Client: The target is the spore protease YyaC from Bacillales: MGQHDLWEMSVLGTERKRISGNELISFFQEIRKRHEGDTITFLCIGTDRSTGDALGPLVGSRLEEHGFVNVVGSLSHPCDADNLEQRLAAIPVGHIIVAIDASLGASASVGCYLVSAQPLFPAQSVGYALPAAGHYSVAAVVNVKGPKPYWTLQMTSLYKVMQMAEEITRAIVTAFK

The starting minibinder is: MTKLERLLLKRFLLMISIVNSSEARALAASSDGAEKDAIRADHQARRERVYRNYKAKLKEIRQ

Predicted complex (target, then binder):
Amino acid sequence: MGQHDLWEMSVLGTERKRISGNELISFFQEIRKRHEGDTITFLCIGTDRSTGDALGPLVGSRLEEHGFVNVVGSLSHPCDADNLEQRLAAIPVGHIIVAIDASLGASASVGCYLVSAQPLFPAQSVGYALPAAGHYSVAAVVNVKGPKPYWTLQMTSLYKVMQMAEEITRAIVTAFK
Amino acid sequence: MTKLERLLLKRFLLMISIVNSSEARALAASSDGAEKDAIRADHQARRERVYRNYKAKLKEIRQ
């Protein structure tokens, strides 16, 4: 692993990349390609009690409709702040986890996705040779971050959230089915 | 370190990150100092539980 690779891995472990819906297919195709032979579980975080927080559960329910079996979090069985630790701990250790959640962000990022392609850990900076394996996250930026985050999430357009959930779902189905 | 040990470590770090994010959101929504103290204590307890589970699974994998 070259010096530039270590630097990029260290920086990426603390930052997320902004991508558009058009780039989601490529992002998920890269995950599938890097993890052939592994089982991938989609961890769809959120609750159906707020439109802004429903993004994850919407994706989870849609993935189940397309025949995905390794899905945690749906409209009927949300993976929310109250049960997240237990739901995550029940996923077999060998599974690659792709977390999907809603986010608030800068005005320019609304309608975009913040992805963590490869978490960089301090263990790599101390000389461990880690394979290109890890857990990934996709945060859909559903609205602008401001002083009233609960209000903002509750007032987020359900139509917009459903559009973004469909973009994520379609990209996953295209990449993995 | 084995592949399973690396995945377990990354799982643990992911879980800690999620708890930290949950705490940050809860604190941002609170304006009451006593409520904030309760939020911090609850999330500290969650982090401690996540770590204990990690240690237990790590022992299991190494046996």
């Amino acid at each position: 692993m070259g010096q530039h690779d270590l630097w990029e891995m260290s920086v990426l472990g603390t930052e997320r990349k902004r991508i558009s819906g058009n780039e989601l297919i490529s992002f998920f195709q890269e995950i599938r390609k890097r993890h052939e032979g592994d089982t991938i579980t989609f961890l769809c975080i959120g609750t159906d009690r707020s439109t802004g927080d429903a993004l994850g559960p919407l994706v989870g329910s849609r993935l189940e409709e397309h025949g995905f079996v390794n899905v945690v979090g749906s409209l009927s069985h949300p993976c929310d702040a109250d049960n997240l630790e237990q739901r995550l701990a029940a996923i077999p250790v060998g599974h690659i986890i792709v977390a999907i959640d809603a986010s608030l962000g800068a005005s320019a990022s609304v309608g975009c996705y913040l992805v963590s392609a490869q978490p960089l850990f301090p263990a790599q900076s101390v000389g461990y040779a880690l394979p290109a394996a890890g857990h990934y996250s996709v945060a859909a930026v559903v609205n602008v971050k401001g002083p009233k985050p609960y209000w903002t999430l509750q007032m987020t357009s359900l139509y917009k959230v459903m559009q973004m959930a469909e973009e994520i779902t379609r990209a996953i189905v295209t990449a993995f089915k | 370190m084995t592949k399973l040990e690396r995945l377990l470590l990354k799982r643990f770090l992911l879980m800690i990150s999620i708890v930290n994010s949950s705490e940050a959101r809860a604190l941002a929504a609170s304006s009451d100092g006593a409520e904030k103290d309760a939020i911090r204590a609850d999330h500290q307890a969650r982090r401690e539980r996540v770590y204990r589970n990690y240690k237990a699974k790590l022992k299991e994998i190494r046996q």

Consultant: Every structure and outcome here comes from comparing computed models, not from measurement.

Client: What does the binder substitution M15->L do?

Consultant: M15, on the first helix, rests against the target's E85, L88 and A89. Computed binding stays about level, so the starting design remains the current lead. Leucine keeps E85 and L88 but loses A89, and the binder shifts, separating its K10 from target A133. Either hydrophobic side chain seems adequate here.

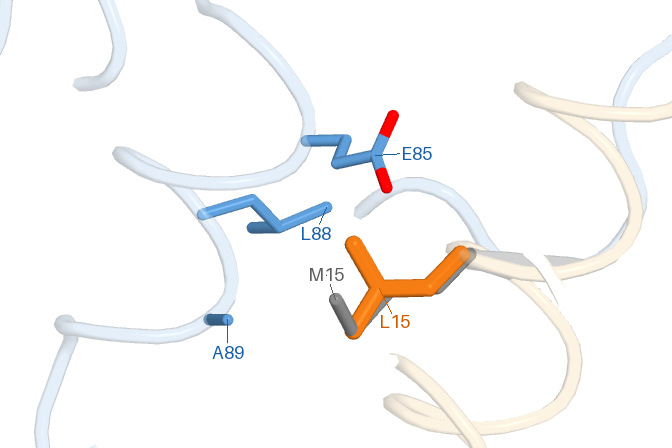
M15->L near target E85, L88 and A89, with the old binder laid onto the new pose; the old side chain is gray, the new one orange and target residues blue. These views use one predicted model apiece and draw its polar contacts as dashes; some don't hold up in repeat predictions, and the text doesn't count them.

Client: And next door, L14->M?

Consultant: Binder L14 lies against target H135. This substitution is expected to enhance affinity, and the mutant becomes the current lead. Methionine keeps H135 and also reaches target I97, perhaps because it is longer and more flexible. As the pose adjusts, binder L7 gains a backbone hydrogen bond to H135, while binder K10 loses its bond to the backbone of target A133.

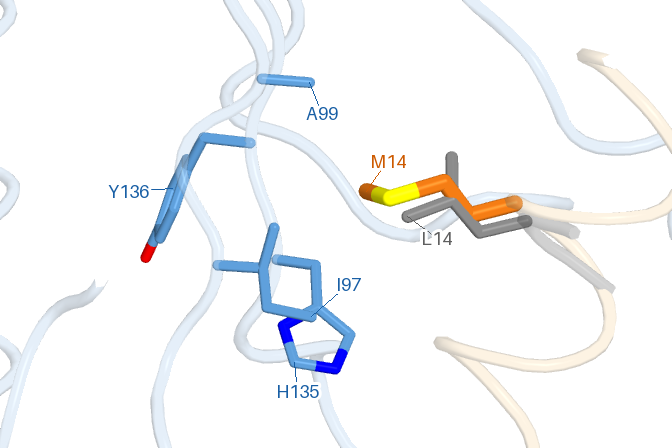
L14->M beside target I97, A99, H135 and Y136.

Client: How does L4->W fare?

Consultant: Binder L4 touches V93 in a target loop. The mutant underperforms in silico, so leucine stays. Tryptophan contacts both V93 and G94, but binder L7 loses target G94 and I96, and binder R11 loses its hydrogen bond to the V93 backbone. The bulky ring probably unsettles its neighbors.

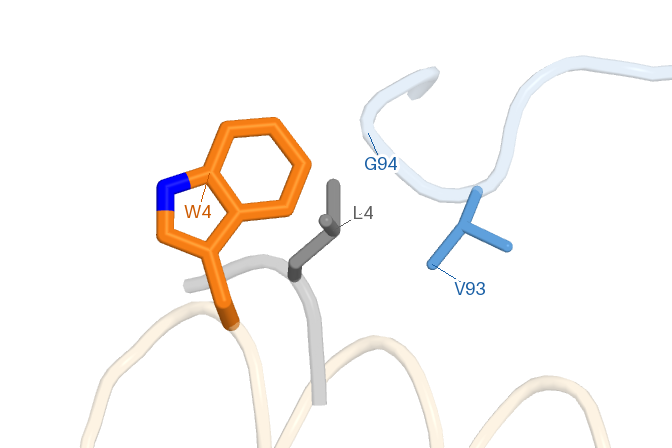
L4->W beside target V93 and G94.

Client: What about R6->A together with A28->W?

Consultant: Binder R6 only grazes target P131, and A28 has no stable partner. The pair is predicted to be tolerated, without enough change to be carried forward. Alanine settles against P131 and tryptophan against target P149. These contacts may matter little, though neither substitution is seen alone.

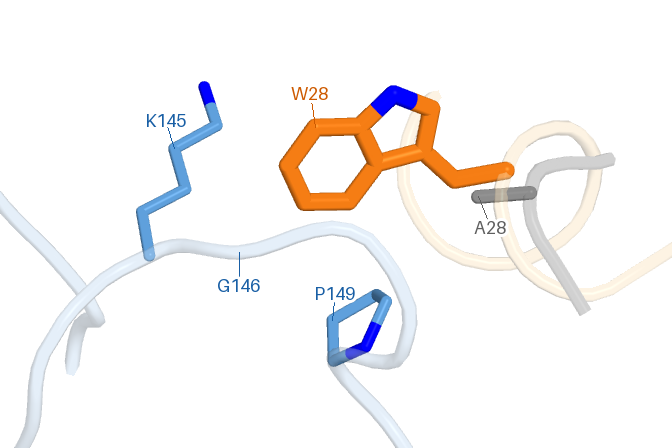
A28->W near target K145, G146 and P149.

Client: What happens with R11->I?

Consultant: Binder R11 lies along target L88, I91, V93 and I97, and hydrogen-bonds to the backbone of I91, P92 and V93. Computed binding goes down sharply, and arginine is kept. The mutant cannot be placed on the target with confidence. Arginine likely anchors the binder by donating hydrogen bonds to this loop's carbonyls, which an isoleucine side chain cannot do.

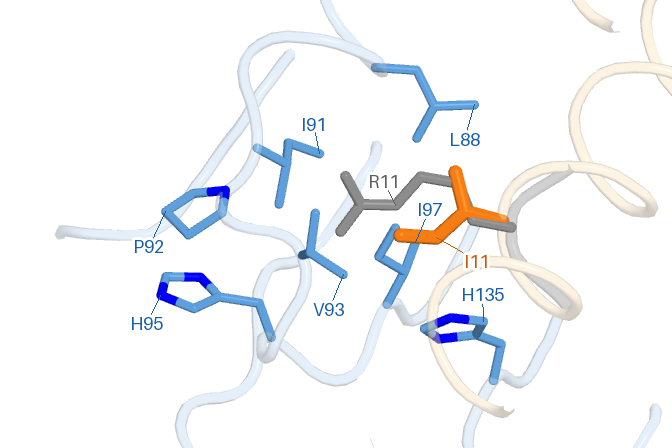
R11->I laid onto the earlier design's pose, near target L88, I91, P92, V93 and I97.

Client: And K10->E?

Consultant: In the current lead, K10 sits against target L120 and H135. The charge reversal is predicted to be highly advantageous, and this mutant takes over as the current lead. Glutamate keeps both contacts and adds a hydrogen bond to H135, plausibly because a carboxylate is a good acceptor for histidine.

The binder also repositions, which may contribute. Its R11 bonds to the backbone of target L88 instead of V93, its M14 reaches target G134, and its I18 meets L88. Its L7 gives up target I96 and the backbone bond to H135.

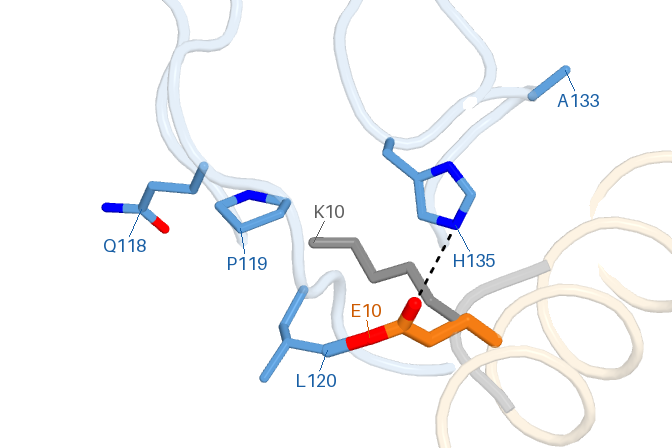
K10->E among target Q118, L120, A133 and H135.

Client: How about R11->P?

Consultant: Binder R11 now hydrogen-bonds to the backbone of target L88, I91 and P92, and leans on L88 and I91. Proline is expected to reduce affinity greatly and is not adopted. No reliable binding position emerges. As with isoleucine, the side-chain hydrogen bonds become impossible, and proline may also distort the helix.

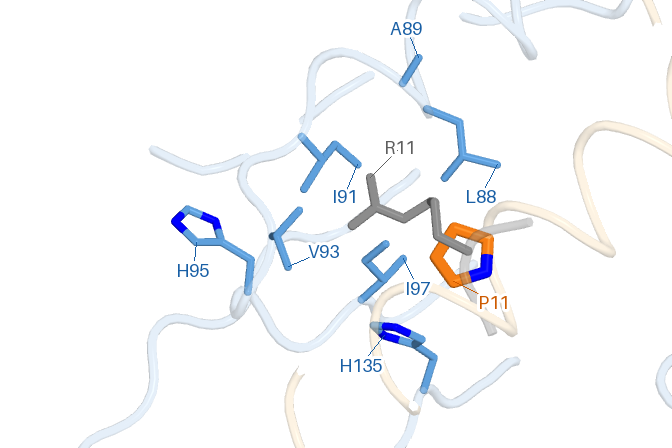
R11->P near target L88, I91, V93 and I97.

Client: What does E10->R do?

Consultant: Binder E10 touches target L120 and H135 and hydrogen-bonds to the histidine. This mutant underperforms by a wide margin in silico, so glutamate stays. Arginine contacts target L130 instead. In the altered pose, binder L7 and R11 regain some earlier contacts, but M14, M15 and I18 lose target G134, A89 and L88, respectively. Losing glutamate's bond and that packing probably outweighs the gains.

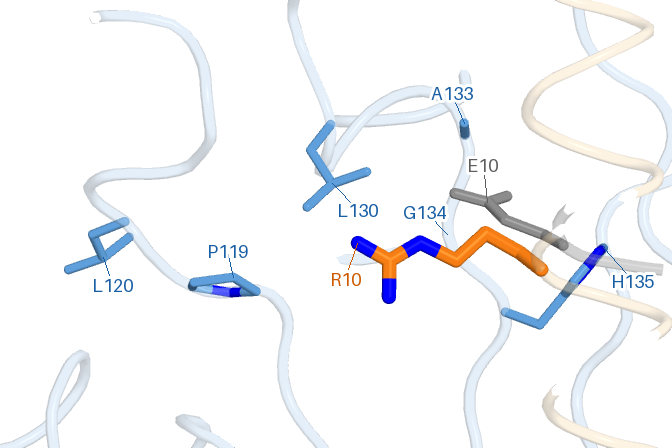
E10->R near target L120, L130, G134 and H135.

Client: Suppose M15->L is combined with I18->V?

Consultant: Binder M15 covers E85, L88 and A89 on a target helix, while I18 touches target L84, E85, L88 and A133. Computed binding goes up, and both substitutions enter the current lead. L15 retains methionine's partners, and the smaller V18 keeps only L84 and E85. The pair may fit that helix more comfortably, but the contacts don't explain the gain. M15->L alone is neutral in the starting design, a different background, so neither substitution can take sole credit.

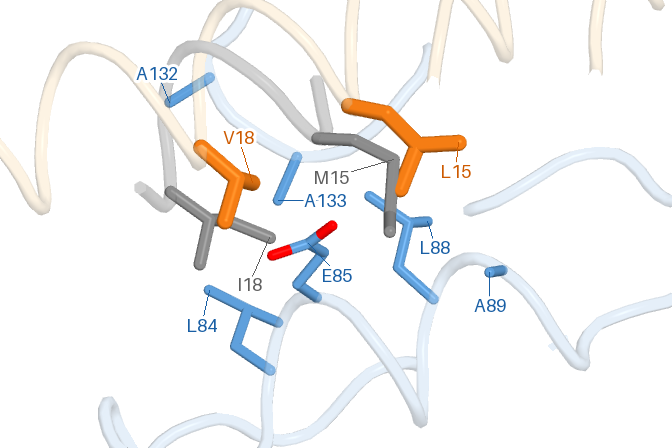
M15->L and I18->V beside target L84, E85, L88, A89 and A133.

Client: How does E10->R behave in this background?

Consultant: Binder E10 still rests on target H135 and hydrogen-bonds to it. The substitution is predicted to be damaging, and the current lead stands. Arginine touches H135 but bonds to target Q118 instead. Binder L7 also reaches H135, and binder Y51 bonds to the backbone of target M1. Apparently none of this replaces the glutamate–histidine pairing.

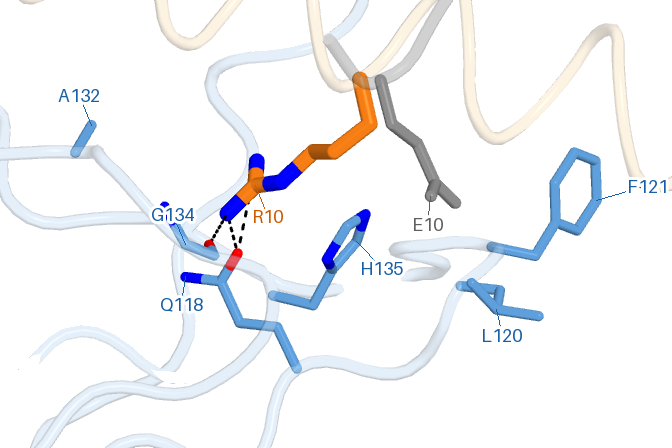
E10->R near target Q118, L120, F121 and H135.

Client: What about M14->L with R46->Y?

Consultant: Binder M14 nestles among target L88, A133, G134 and H135, and R46, on the binder's second helix, forms a salt bridge with target E85. Computed binding goes down steeply, so neither is kept. Leucine touches only target A99, while tyrosine lies against E85 and bonds to the backbone of target A81 and E85.

The pose moves, and although binder L7 and R11 gain contacts, E10 loses its bond to H135, L15 loses target A89 and V18 loses E85. Leucine also trails methionine earlier, but the missing salt bridge could contribute too, and the effects cannot be separated.

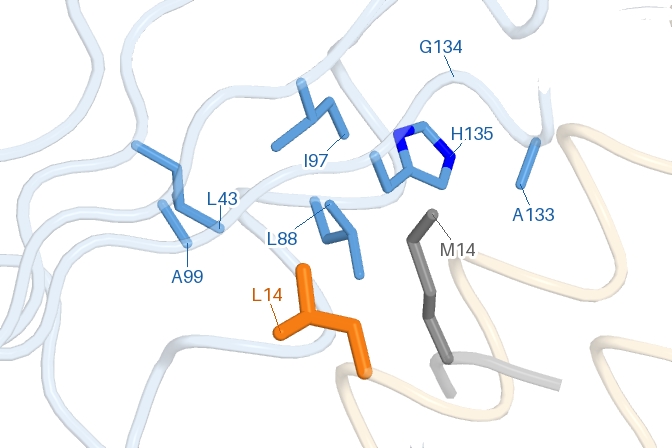
M14->L among target L88, A99, A133, G134 and H135.

Client: And N20->Y?

Consultant: Binder N20 makes no lasting contact with the target. The mutant performs about the same in silico, leaving the current lead in place. Tyrosine finds no partner either, which likely explains the result, although the binder shifts and its V19 meets target E85.

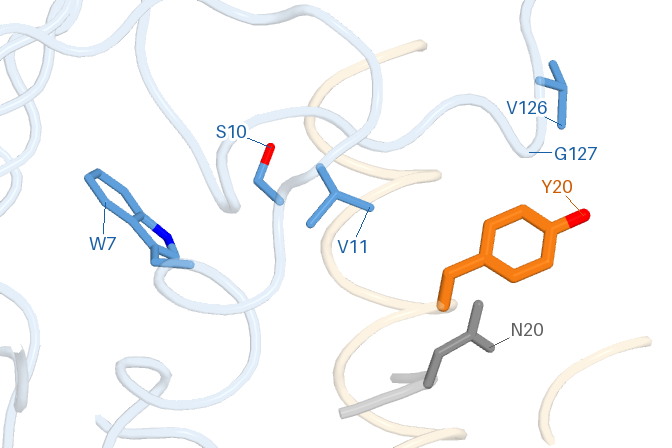
N20->Y with target W7, S10, V11, V126 and G127.

Client: What comes of S17->A?

Consultant: Binder S17 just brushes target A132. Expected affinity hardly changes, and serine stays. Alanine makes only glancing contact with target F121 and A132, while binder L7 picks up target H135. The serine hydroxyl seems dispensable.

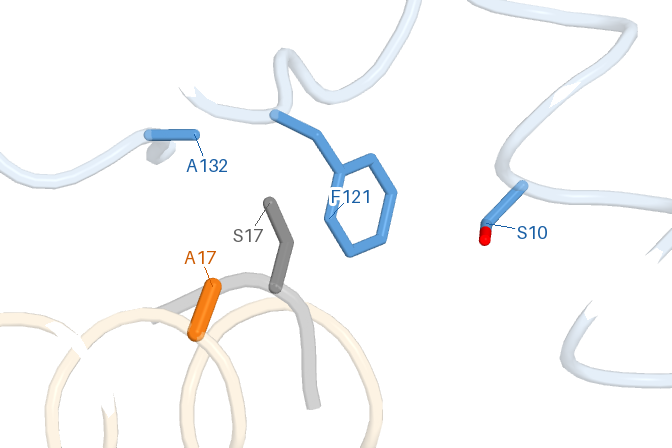
S17->A near target S10, F121 and A132.

Client: How does R47->M compare?

Consultant: R47, on the binder's second helix, has no consistent target partner. Methionine is predicted to be tolerated but is not carried forward. It too stays clear of the target, and a new contact between binder V19 and target E85 brings no evident benefit.

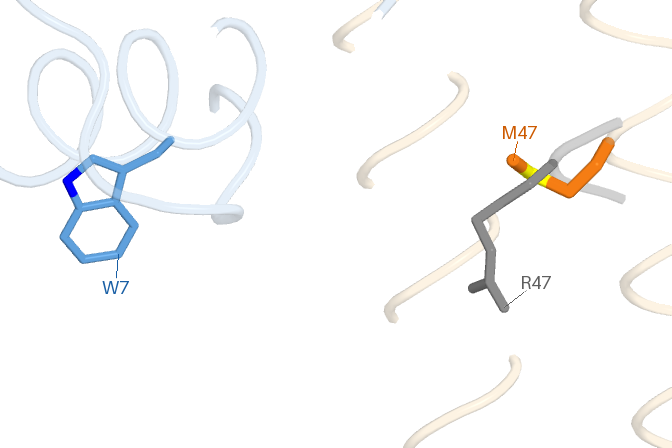
R47->M with target W7.

Client: And R25->E?

Consultant: Binder R25 skims target A81. Computed binding holds steady, and the current lead is unchanged. Glutamate has no stable contact, suggesting that the light touch on A81 is worth little.

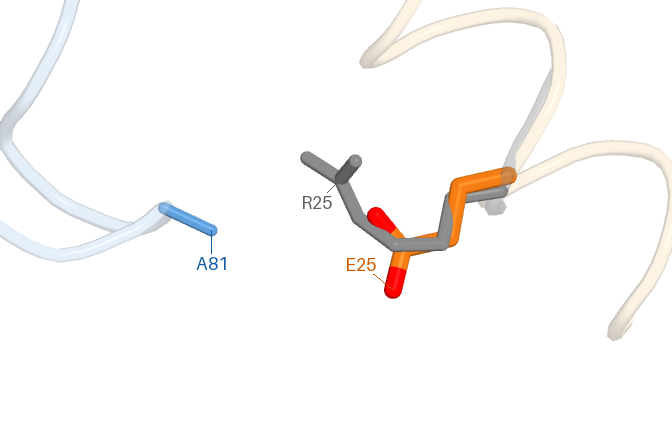
R25->E near target A81.

Client: What about F12->Y plus R47->L?

Consultant: Neither binder residue steadily engages the target. This mutant roughly matches the current lead in silico and does not replace it. Binder V19 again meets target E85, but both new side chains remain without partners, probably why so little changes.

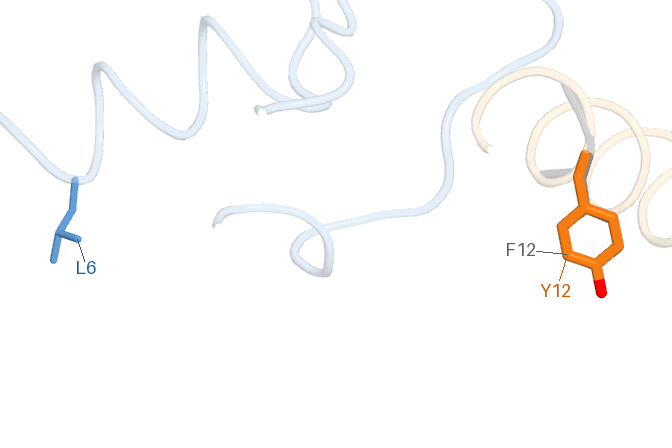
F12->Y with target L6.

Client: What does Y51->R do?

Consultant: Y51 has no persistent target contact in the current lead. The substitution is expected to leave affinity about where it is, so tyrosine stays. Arginine also appears to lie outside the interface, and the only added contact is binder V19 against target E85.

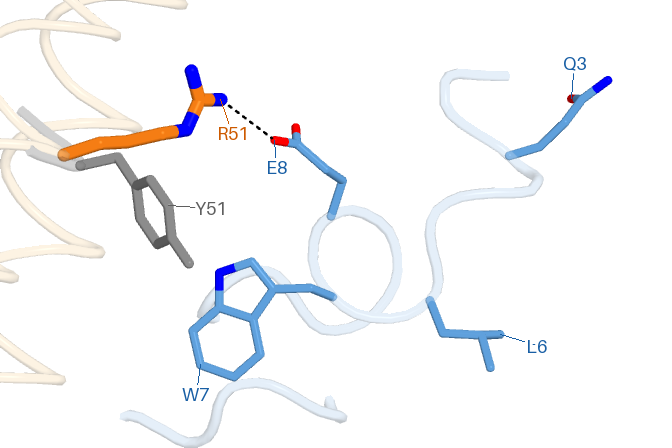
Y51->R with target Q3, L6, W7 and E8.

Client: Which design comes out best overall?

Consultant: The one carrying K10->E, L14->M, M15->L and I18->V. It far outperforms the start in silico, and its interface is predicted with confidence. Its sequence is: MTKLERLLLERFLMLISVVNSSEARALAASSDGAEKDAIRADHQARRERVYRNYKAKLKEIRQ

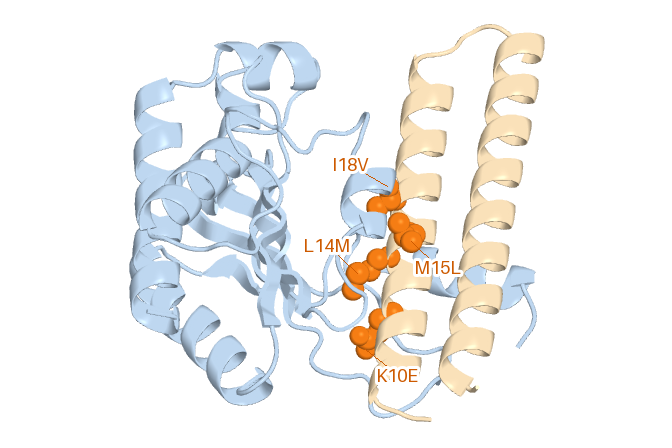
The whole final complex, with the target pale blue, the binder pale orange and the side chains that differ from the start as orange spheres.

Client: So what does this target want from a binder?

Consultant: The predictions favor a first helix with two polar anchors: arginine at 11, donating hydrogen bonds to the backbone of target L88, I91 and P92, and glutamate at 10, pairing with target H135. Beside them, they favor a flexible methionine at 14, between target L88 and the A133–H135 loop, and the combination of leucine at 15 and valine at 18 against the target helix spanning L84 to A89.

Around that core in the model, binder L7 and L8 cover target V93, binder K3 forms a salt bridge with target D38, and binder R46 and R49 do so with target E85, though no mutant isolates their contributions.

The predictions argue against isoleucine or proline at 11, a positive side chain at 10, tryptophan at 4, and leucine at 14, including alongside tyrosine at 46. The substitutions at binder positions 6, 12, 17, 20, 25, 28, 47 and 51, where the original residues have little or no target contact, leave computed binding essentially unchanged.